Nanobody binding to a Halomonas antitoxin protein

The target is the antitoxin Xre/MbcA/ParS-like toxin-binding domain-containing protein from a Halomonas species, or possibly one domain of it. Its binding site is formed from parts of helices, strands and loops.

Target sequence: MSISARKAVINSGEWLSAAQITELADPSASDPSAQPNRWKKKGQIFAIKHNGVNYYPGFALDSTAGYRPLKAVKEIIDIFKSTKGSWEMAFWFQSSNSWLGGLKPQNLLANDAQSVIFAARKEVEEIVHG

Starting binder sequence: QVQLVESGGGLVQAGGSLRLSCAASGRTFRVYVMAWFRQAPGKEREFVAAVFLGSPIDYADSVKGRFTISRDNAKNTVFLQMNSLKPEDTAVYYCAAGRSPLGADNPDNADYWGQGTQVTVSS

The two are predicted to dock like this:
């Protein structure tokens, strides 16, 4: 993925370290990276790796539910698993999407997860079938 | 809400040292990435250094080895120790707070700004 595309992802929103998420969710935790790493291992959230550090999308976390991943994220990761790496998925989330009327998937995820899931399925169909 | 107030600026001879402080007010100071930016007359605001929790994230190449960013989370304060100062370090220094460690060097990613403190390095 190009340098300019990665810069667009970096500047598109909040990309949080595991320590930041833990501070928001449970500041008393003894291992600040344990919970987000566990979510990532279970496919419940994704991370972009930058300079050896994993950063998690703030738009995918539910601040009303202890900063746990939004439920739709796992389904979207499963949809993209064979077609997009983490940086490509991040770029998709911040890009204006024609199936969403020009809106960005990251801005709809919390309040209209089904439309975002539909757009993700259409994205994969376009990649696979041309 | 976060309010940021810088202090410690002044006039110093080239080769000298200054320590800037940024007092932060508001809840959840620890979740913020804290950064210093600077702006010389007629130039764009440029990144200096950033810190998260207690560990520096990055330094601008022009200040590496001379400047040290640190923070005291108990006192809600960020510091910039500036050693071996040069006339080109002359600028207004701004404290900034944002929530994204990625892109901390981009001023557009900062949510809150201080008013700035003047640093003048004479030759």
């Amino acid at each position: 993925m190009s340098i300019s595309a990665r810069k667009a992802v970096i500047n598109s929103g909040e990309w949080l370290s595991a320590a930041q998420i833990t501070e928001l969710a449970d500041p008393s935790a003894s291992d600040p990276s344990a919970q987000p790493n566990r979510w990532k291992k279970k496919g419940q959230i994704f991370a972009i790796k930058h300079n050896g550090v994993n950063y998690y999308p703030g738009f995918a976390l539910d601040s009303t539910a202890g900063y746990r991943p939004l439920k739709a994220v796992k389904e979207i990761i499963d949809i993209f698993k064979s077609t997009k790496g983490s940086w490509e998925m991040a770029f998709w989330f911040q890009s204006s999407n024609s199936w969403l009327g020009g809106l960005k998937p990251q801005n709809l995820l919390a309040n209209d997860a089904q439309s975002v899931i539909f757009a993700a399925r259409k994205e994969v169909e376009e990649i696979v079938h041309g | 809400q976060v309010q940021l107030v810088e202090s410690g600026g002044g006039l110093v001879q080239a080769g000298g040292s200054l320590r800037l402080s940024c007092a932060a007010s508001g809840r959840t100071f620890r979740v913020y990435v804290m950064a210093w930016f600077r702006q010389a007359p007629g130039k764009e605001r440029e990144f200096v250094a950033a810190v998260f929790l207690g560990s520096p994230i990055d330094y601008a190449d022009s200040v590496k080895g001379r400047f040290t960013i640190s923070r005291d989370n108990a006192k809600n304060t960020v510091f910039l120790q500036m050693n071996s100062l040069k006339p080109e370090d002359t600028a207004v220094y701004y404290c900034a707070a944002g929530r994204s460690p990625l892109g901390a060097d981009n001023p557009d990613n900062a949510d809150y700004w201080g008013q700035g403190t003047q640093v003048t390095v004479s030759s």

On the target, the site spans helix residues Ile10, Asn11, Ala19, Gln20, Glu23 and Leu24, the loop from Gly13 to Ser17, strand residues Ile48, His50 and Tyr55, and Tyr67 in another loop. The binder is a 123-residue nanobody (VHH), numbered sequentially along its chain and not by an antibody scheme.

At the start, the binder's CDR1 and CDR2 lie against the target helix around Gln20, while CDR3 reaches across target Glu14 and Trp15 to the strands. Each mutant is made from the baseline, the best design so far, and compared with it. All structures and binding effects described here come from computation, not from measurement.

1. Binder Gly103 to Gln edits a CDR3 residue that only grazes target Ile10 and Asn11. Computed binding goes up, and the mutant becomes the baseline. Gln103 hydrogen bonds to the backbone of target Ile10 and Gly13 and rests against Ile10 and Asn11. Meanwhile, binder Ser100 loses its hydrogen bond to target Trp15, and binder Asn106 and Asn109 lose theirs to target Asn11. The edit trades one set of contacts for another, apparently at a profit in this background.

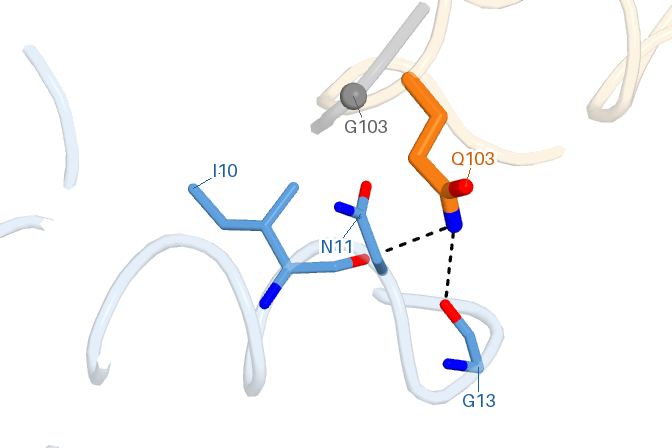
Binder Gly103 to Gln beside target Ile10, Asn11 and Gly13, with the old residue in gray, the new one in orange and target residues in blue. In every panel, a dashed line is a polar contact in that particular model; some don't hold up in repeat predictions, and the text doesn't count them.

2. Binder Asn106 to Arg replaces a CDR3 residue now in marginal contact with target Asn11. Computed binding goes down, so Asn106 stays. The arginine does form a hydrogen bond to target Asn11, and the contacts leave the decline unexplained.

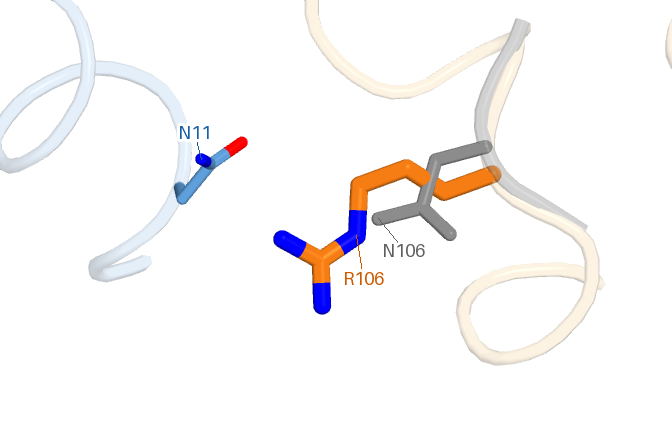
Binder Asn106 to Arg, shown with target Asn11.

3. Binder Pro101 to Asp changes a CDR3 residue that sits against target Gln20 and Tyr55. Computed binding drops sharply, and the baseline is unchanged. The mutant cannot be placed reliably on the target. Proline probably both shapes the loop and offers a nonpolar ring to the tyrosine, and a charged, more flexible aspartate would do neither.

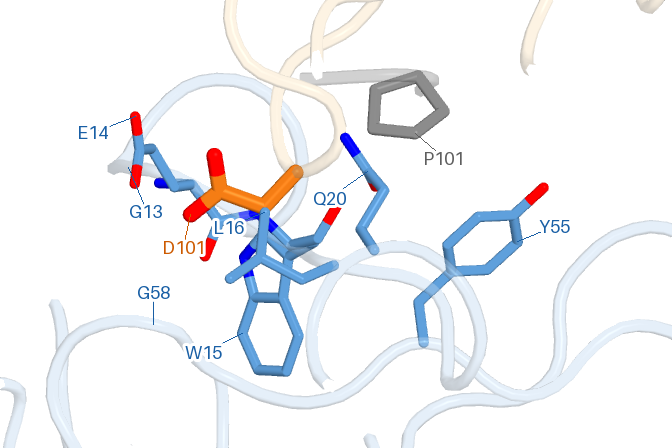
Binder Pro101 to Asp, overlaid on the baseline pose, with target Gly13, Glu14, Trp15, Leu16, Gln20, Tyr55 and Gly58.

4. Binder Leu53 to Tyr is an edit in CDR2, where the leucine just brushes target Ala19. Computed binding goes up, and Tyr53 joins Gln103 in the baseline. The tyrosine packs against target Ala19, suggesting that its broad ring covers this small helix residue better. Binder Asp111 also comes close to the like-charged target Glu14, which is unlikely to help.

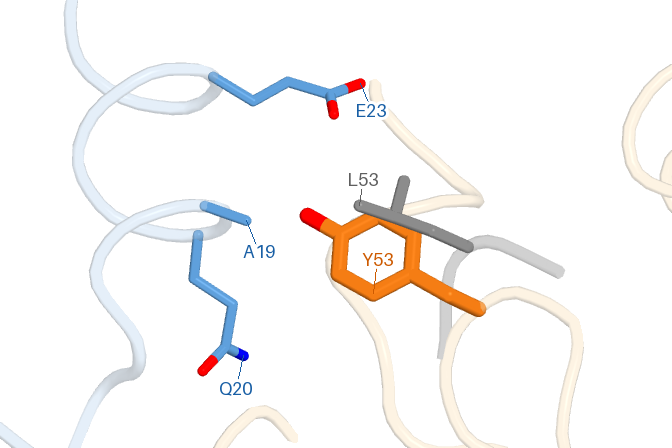
Binder Leu53 to Tyr next to target Ala19, Gln20 and Glu23.

5. Binder Arg30 to His alters the CDR1 residue that forms a salt bridge with target Glu23. This sends computed binding down, and Arg30 is retained. Histidine still touches the glutamate but makes no salt bridge. Being shorter and mostly uncharged, it is probably a poorer partner for an acidic side chain.

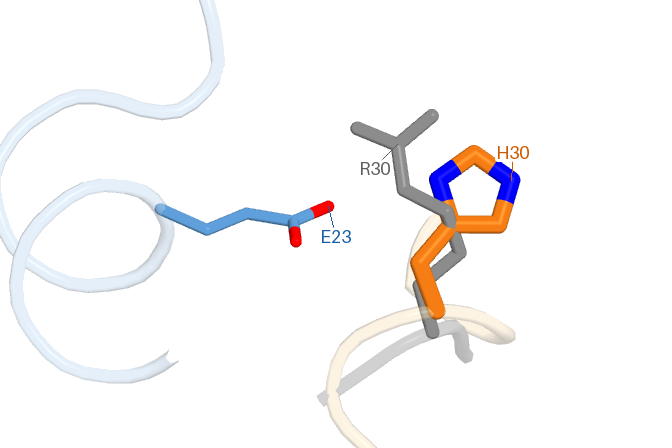
Binder Arg30 to His, shown with target Glu23.

6. Binder Gln103 to Gly reverses the first edit, removing a side chain that lies against target Ile10 and Asn11 and bonds to the backbone of Ile10 and Gly13. Computed binding holds about level, and the baseline keeps Gln103. Glycine makes little contact, but binder Ser100 and Asn106 recover their hydrogen bonds, and binder Leu102 packs against target Trp15. With Tyr53 present, the two arrangements seem to be worth about the same.

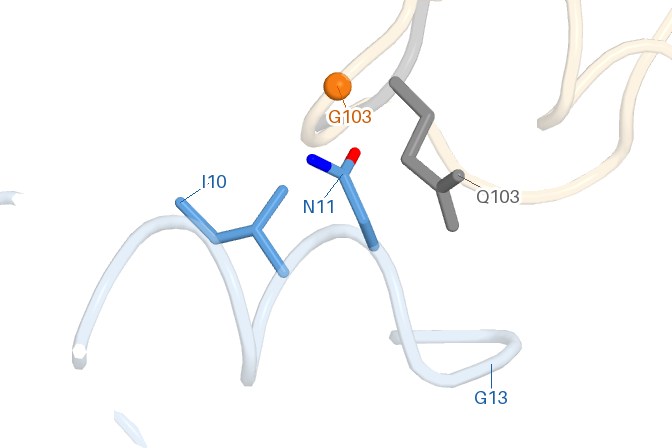
Binder Gln103 to Gly beside target Ile10, Asn11 and Gly13.

7. This mutant combines binder Val31 to Pro, Tyr53 to Leu and Leu102 to Ile. Val31, in CDR1, makes a backbone hydrogen bond to target Gln20 and touches Glu23 and Leu24. Binder Tyr53 covers target Ala19, and Leu102 in CDR3 nestles among target Ile10, His50 and Tyr55. Computed binding goes far down, and the mutant is set aside. No dependable pose emerges. Proline may distort the CDR1 backbone, but the effects of the edits cannot be separated.

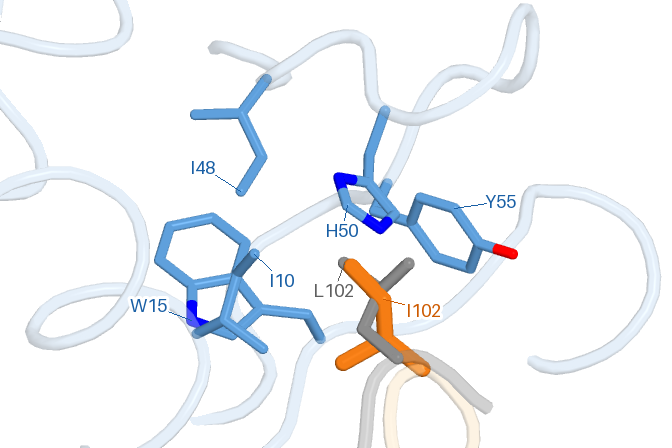
Binder Leu102 to Ile among target Ile10, Trp15, Ile48, His50 and Tyr55.

8. Binder Asn106 to Arg comes up again, now alongside Tyr53, with the asparagine still only skimming target Asn11. Computed binding falls steeply, and the baseline stands. Arginine hardly reaches target Asn11 either, and binder Asp111 is no longer close to target Glu14. Neither observation accounts for so large a loss.

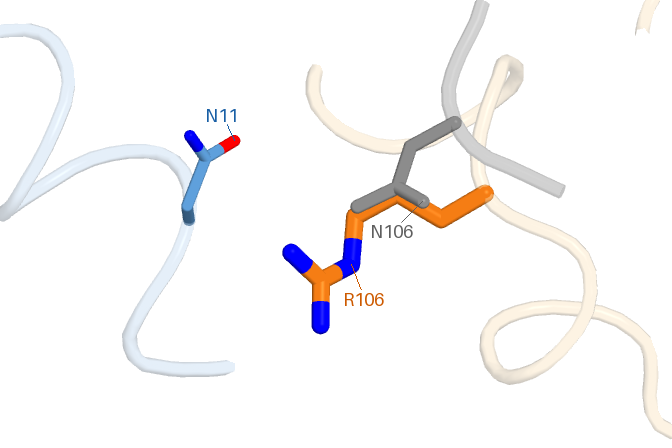
Binder Asn106 to Arg next to target Asn11.

9. Binder Arg99 to Trp replaces a CDR3 residue that lies along target Glu14, forms a salt bridge with it, and makes a backbone hydrogen bond to target Gln20. The result is a large drop in computed binding, so Arg99 stays. The mutant's position on the target is uncertain. A likely reason is that the bulky, neutral ring cannot pair with the glutamate's charge.

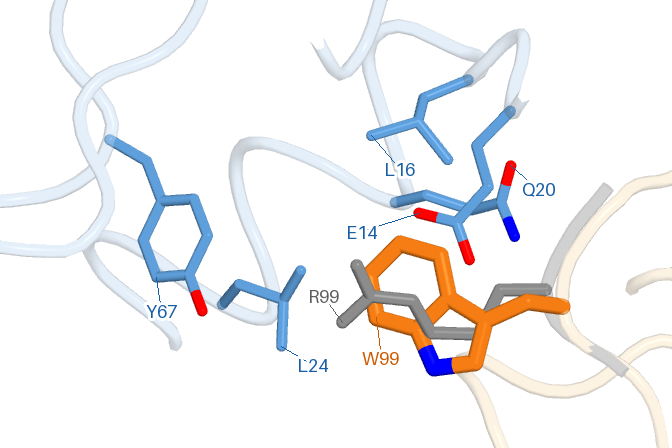
Binder Arg99 to Trp with target Glu14, Leu16, Gln20, Leu24 and Tyr67.

10. Binder Arg30 to Phe, Phe52 to Leu and Tyr53 to Arg come together. The old residues supply, respectively, the salt bridge to target Glu23 and the CDR2 packing against target Gln20 and Ala19. Computed binding goes down heavily, leaving the baseline as it is. The model settles on no clear binding mode. Losing the salt bridge may contribute, as mutant 5 suggests, but no single edit can be blamed.

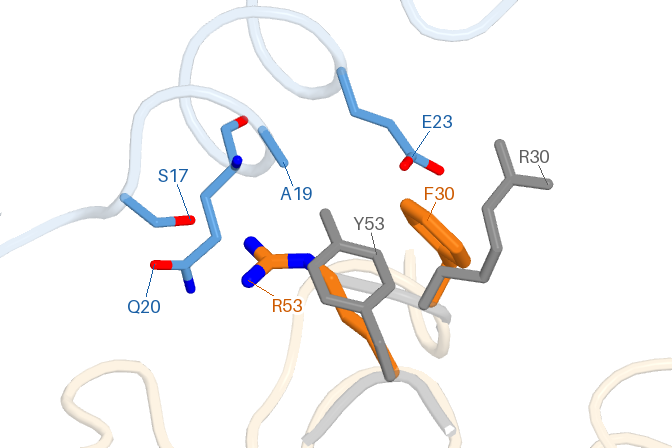
Binder Tyr53 to Arg and Arg30 to Phe, overlaid on the baseline pose, with target Ser17, Ala19, Gln20 and Glu23.

11. Binder Tyr53 to Gln, Arg99 to Thr and Leu102 to Trp change the residues facing target Ala19, target Glu14 and Gln20, and the target patch of Ile10, His50 and Tyr55, in that order. Computed binding goes far down, and none of the edits is kept. There is no trustworthy pose to inspect. The missing charge at 99 and the extra bulk at 102 are both plausible causes.

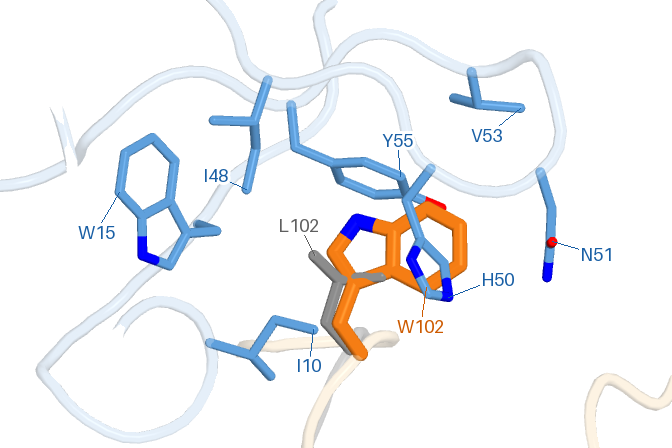
Binder Leu102 to Trp, superimposed on the baseline pose, with target Ile10, Trp15, Ile48, His50, Asn51, Val53 and Tyr55.

12. Binder Arg99 to Asp puts an acidic residue in place of the salt bridge partner of target Glu14. Computed binding plunges, and the edit is discarded. The complex is too uncertain to show contacts, but aspartate would be expected to repel the glutamate that arginine attracts.

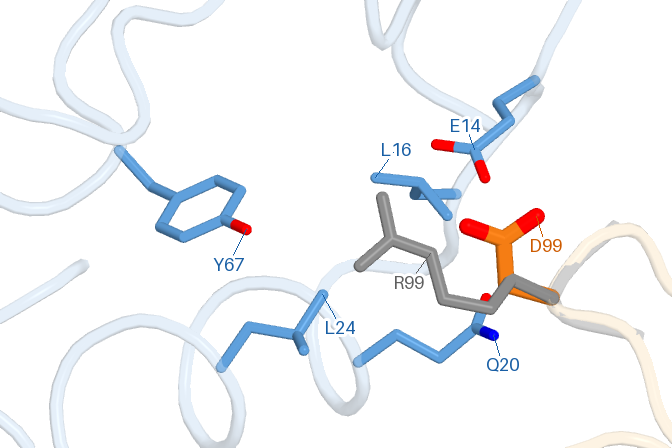
Binder Arg99 to Asp, overlaid on the baseline pose, with target Glu14, Leu16, Gln20, Leu24 and Tyr67.

13. Binder Leu102 to Tyr edits only the side chain that meets target Ile10, His50 and Tyr55. Computed binding goes down by a wide margin, and the baseline keeps leucine. No reliable placement is found. This largely nonpolar patch probably suits a compact aliphatic group better than a long ring with a polar tip.

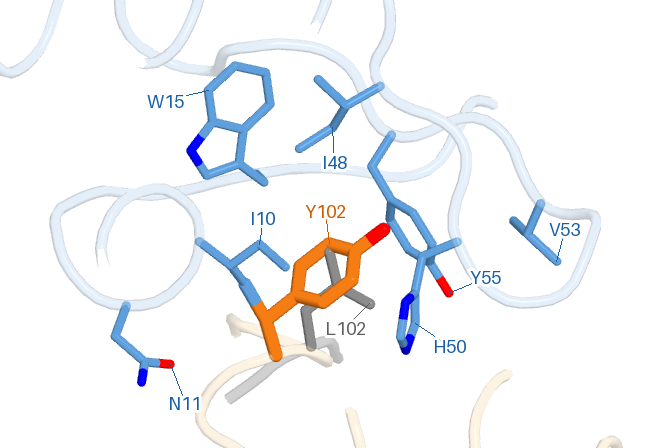
Binder Leu102 to Tyr among target Ile10, Asn11, Trp15, Ile48, His50, Val53 and Tyr55.

14. Binder Arg99 to Pro affects both the side chain that pairs with target Glu14 and the backbone at the hydrogen bond to target Gln20. Computed binding falls sharply, so the baseline is unchanged. The pose is unresolved. Proline removes the positive charge and may also bend CDR3 out of shape.

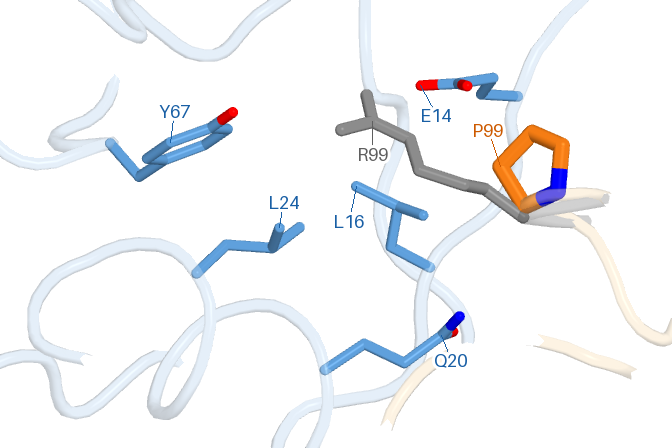
Binder Arg99 to Pro, superimposed on the baseline pose, with target Glu14, Leu16, Gln20, Leu24 and Tyr67.

15. Binder Arg99 to Lys, Ser100 to Glu and Asn106 to Ser all lie in CDR3. Arg99 engages target Glu14 and Gln20, while the other two lightly touch target Gly13 through Trp15 and target Asn11, respectively. Computed binding goes far down, and the mutant is dropped. It has no well-defined pose. Lysine keeps the charge but may lack arginine's geometry, and the new glutamate may repel target Glu14, though this mutant isolates neither effect.

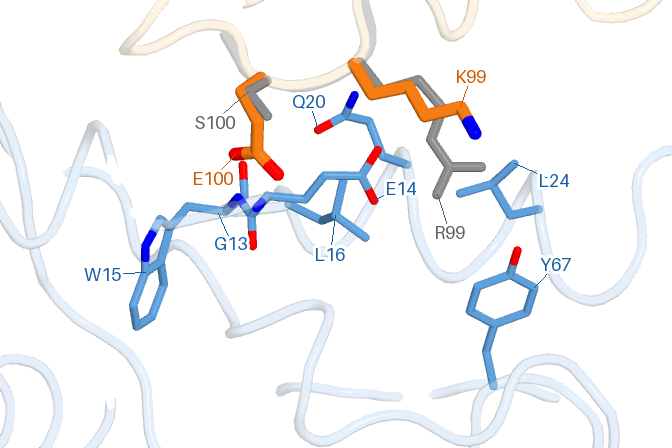
Binder Arg99 to Lys and Ser100 to Glu, overlaid on the baseline pose, with target Gly13, Glu14, Trp15, Leu16, Gln20, Leu24 and Tyr67.

16. Binder Arg30 to Tyr, Tyr53 to Leu and Ser100 to Val replace the partner of target Glu23, the ring over target Ala19 and a serine loosely adjoining target Gly13 through Trp15. A steep fall in computed binding follows, and the baseline stands. The binder's placement is unclear. Mutants 4 and 5 suggest costs at positions 53 and 30, while the valine's share is unknown.

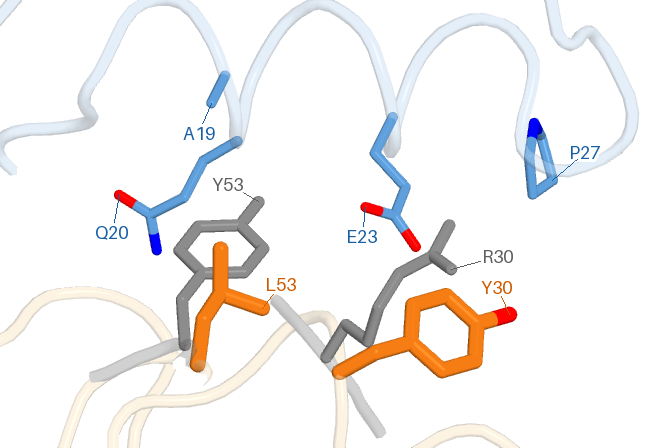
Binder Tyr53 to Leu and Arg30 to Tyr, superimposed on the baseline pose, with target Ala19, Gln20, Glu23 and Pro27.

17. Binder Val31 to Tyr enlarges the CDR1 residue that rests on target Glu23 and Leu24 and makes a backbone hydrogen bond to target Gln20. Computed binding goes down greatly, and Val31 stays. No convincing pose is predicted. With the backbone held this near the helix, there may be too little room for an aromatic ring.

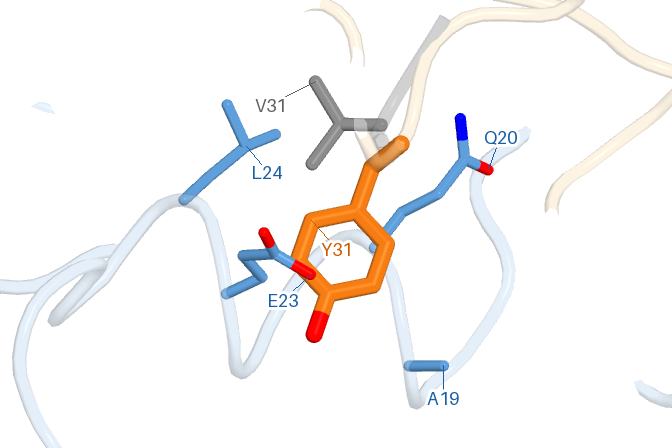
Binder Val31 to Tyr, overlaid on the baseline pose, with target Ala19, Gln20, Glu23 and Leu24.

18. This mutant combines binder Phe52 to Leu, Leu102 to Ile and Gln103 to Gly. The phenylalanine lies against target Gln20, the leucine against target Ile10, His50 and Tyr55, and the glutamine engages target Ile10, Asn11 and Gly13. Computed binding goes up, and all three edits enter the baseline. Leu52 keeps the contact with target Gln20, Ile102 adds target Trp15 to its packing, and Gly103 only grazes target Ile10. Binder Ser100 now packs against target Glu14 and bonds to the Trp15 backbone, and binder Asn106 bonds to target Asn11. Since Gly103 alone makes little difference in mutant 6, the gain probably involves Leu52, Ile102 or the combination.

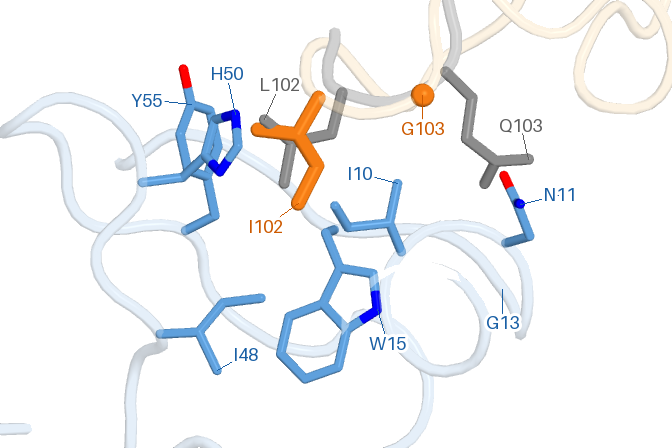
Binder Leu102 to Ile and Gln103 to Gly with target Ile10, Asn11, Gly13, Trp15, Ile48, His50 and Tyr55.

The best design overall is mutant 18, which differs from the start by Phe52 to Leu, Leu53 to Tyr and Leu102 to Ile. Its computed binding is far above that of the starting design, and its interface is predicted with moderate confidence.

Final binder sequence: QVQLVESGGGLVQAGGSLRLSCAASGRTFRVYVMAWFRQAPGKEREFVAAVLYGSPIDYADSVKGRFTISRDNAKNTVFLQMNSLKPEDTAVYYCAAGRSPIGADNPDNADYWGQGTQVTVSS

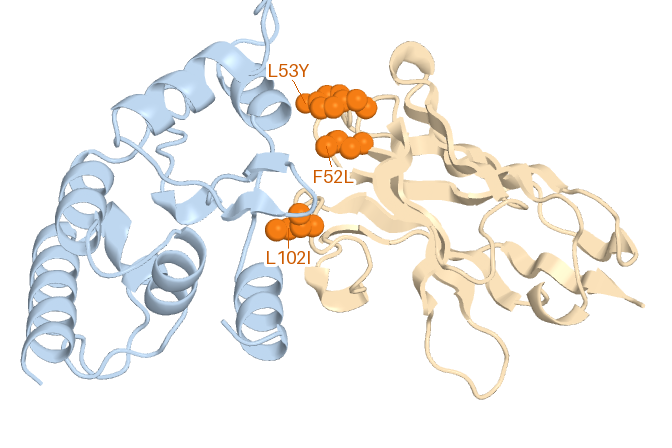
The whole final complex, with the target in pale blue, the binder in pale orange and the side chains that differ from the start as orange spheres.

Against this target, the predictions favor arginines at binder positions 30 and 99, paired with target Glu23 and Glu14. They also favor compact nonpolar residues: Val31 against the target helix, Pro101 against target Gln20 and Tyr55, and Ile or Leu at 102 among target Ile10, Trp15, His50 and Tyr55. In CDR2, position 52 can be Leu or Phe, and position 53 is best as Tyr, which in the final model covers target Ala19 and Gln20 and hydrogen bonds to Glu23 and the Ala19 backbone. Binder position 103 accepts Gln or Gly, and with Gly the final model has hydrogen bonds from binder Ser100 to target Trp15 and from binder Asn106 and Asn109 to target Asn11. The binder edits to avoid, by these predictions, are replacing either arginine, putting Tyr at 31 or 102, putting Asp at 101, and putting Arg at 106.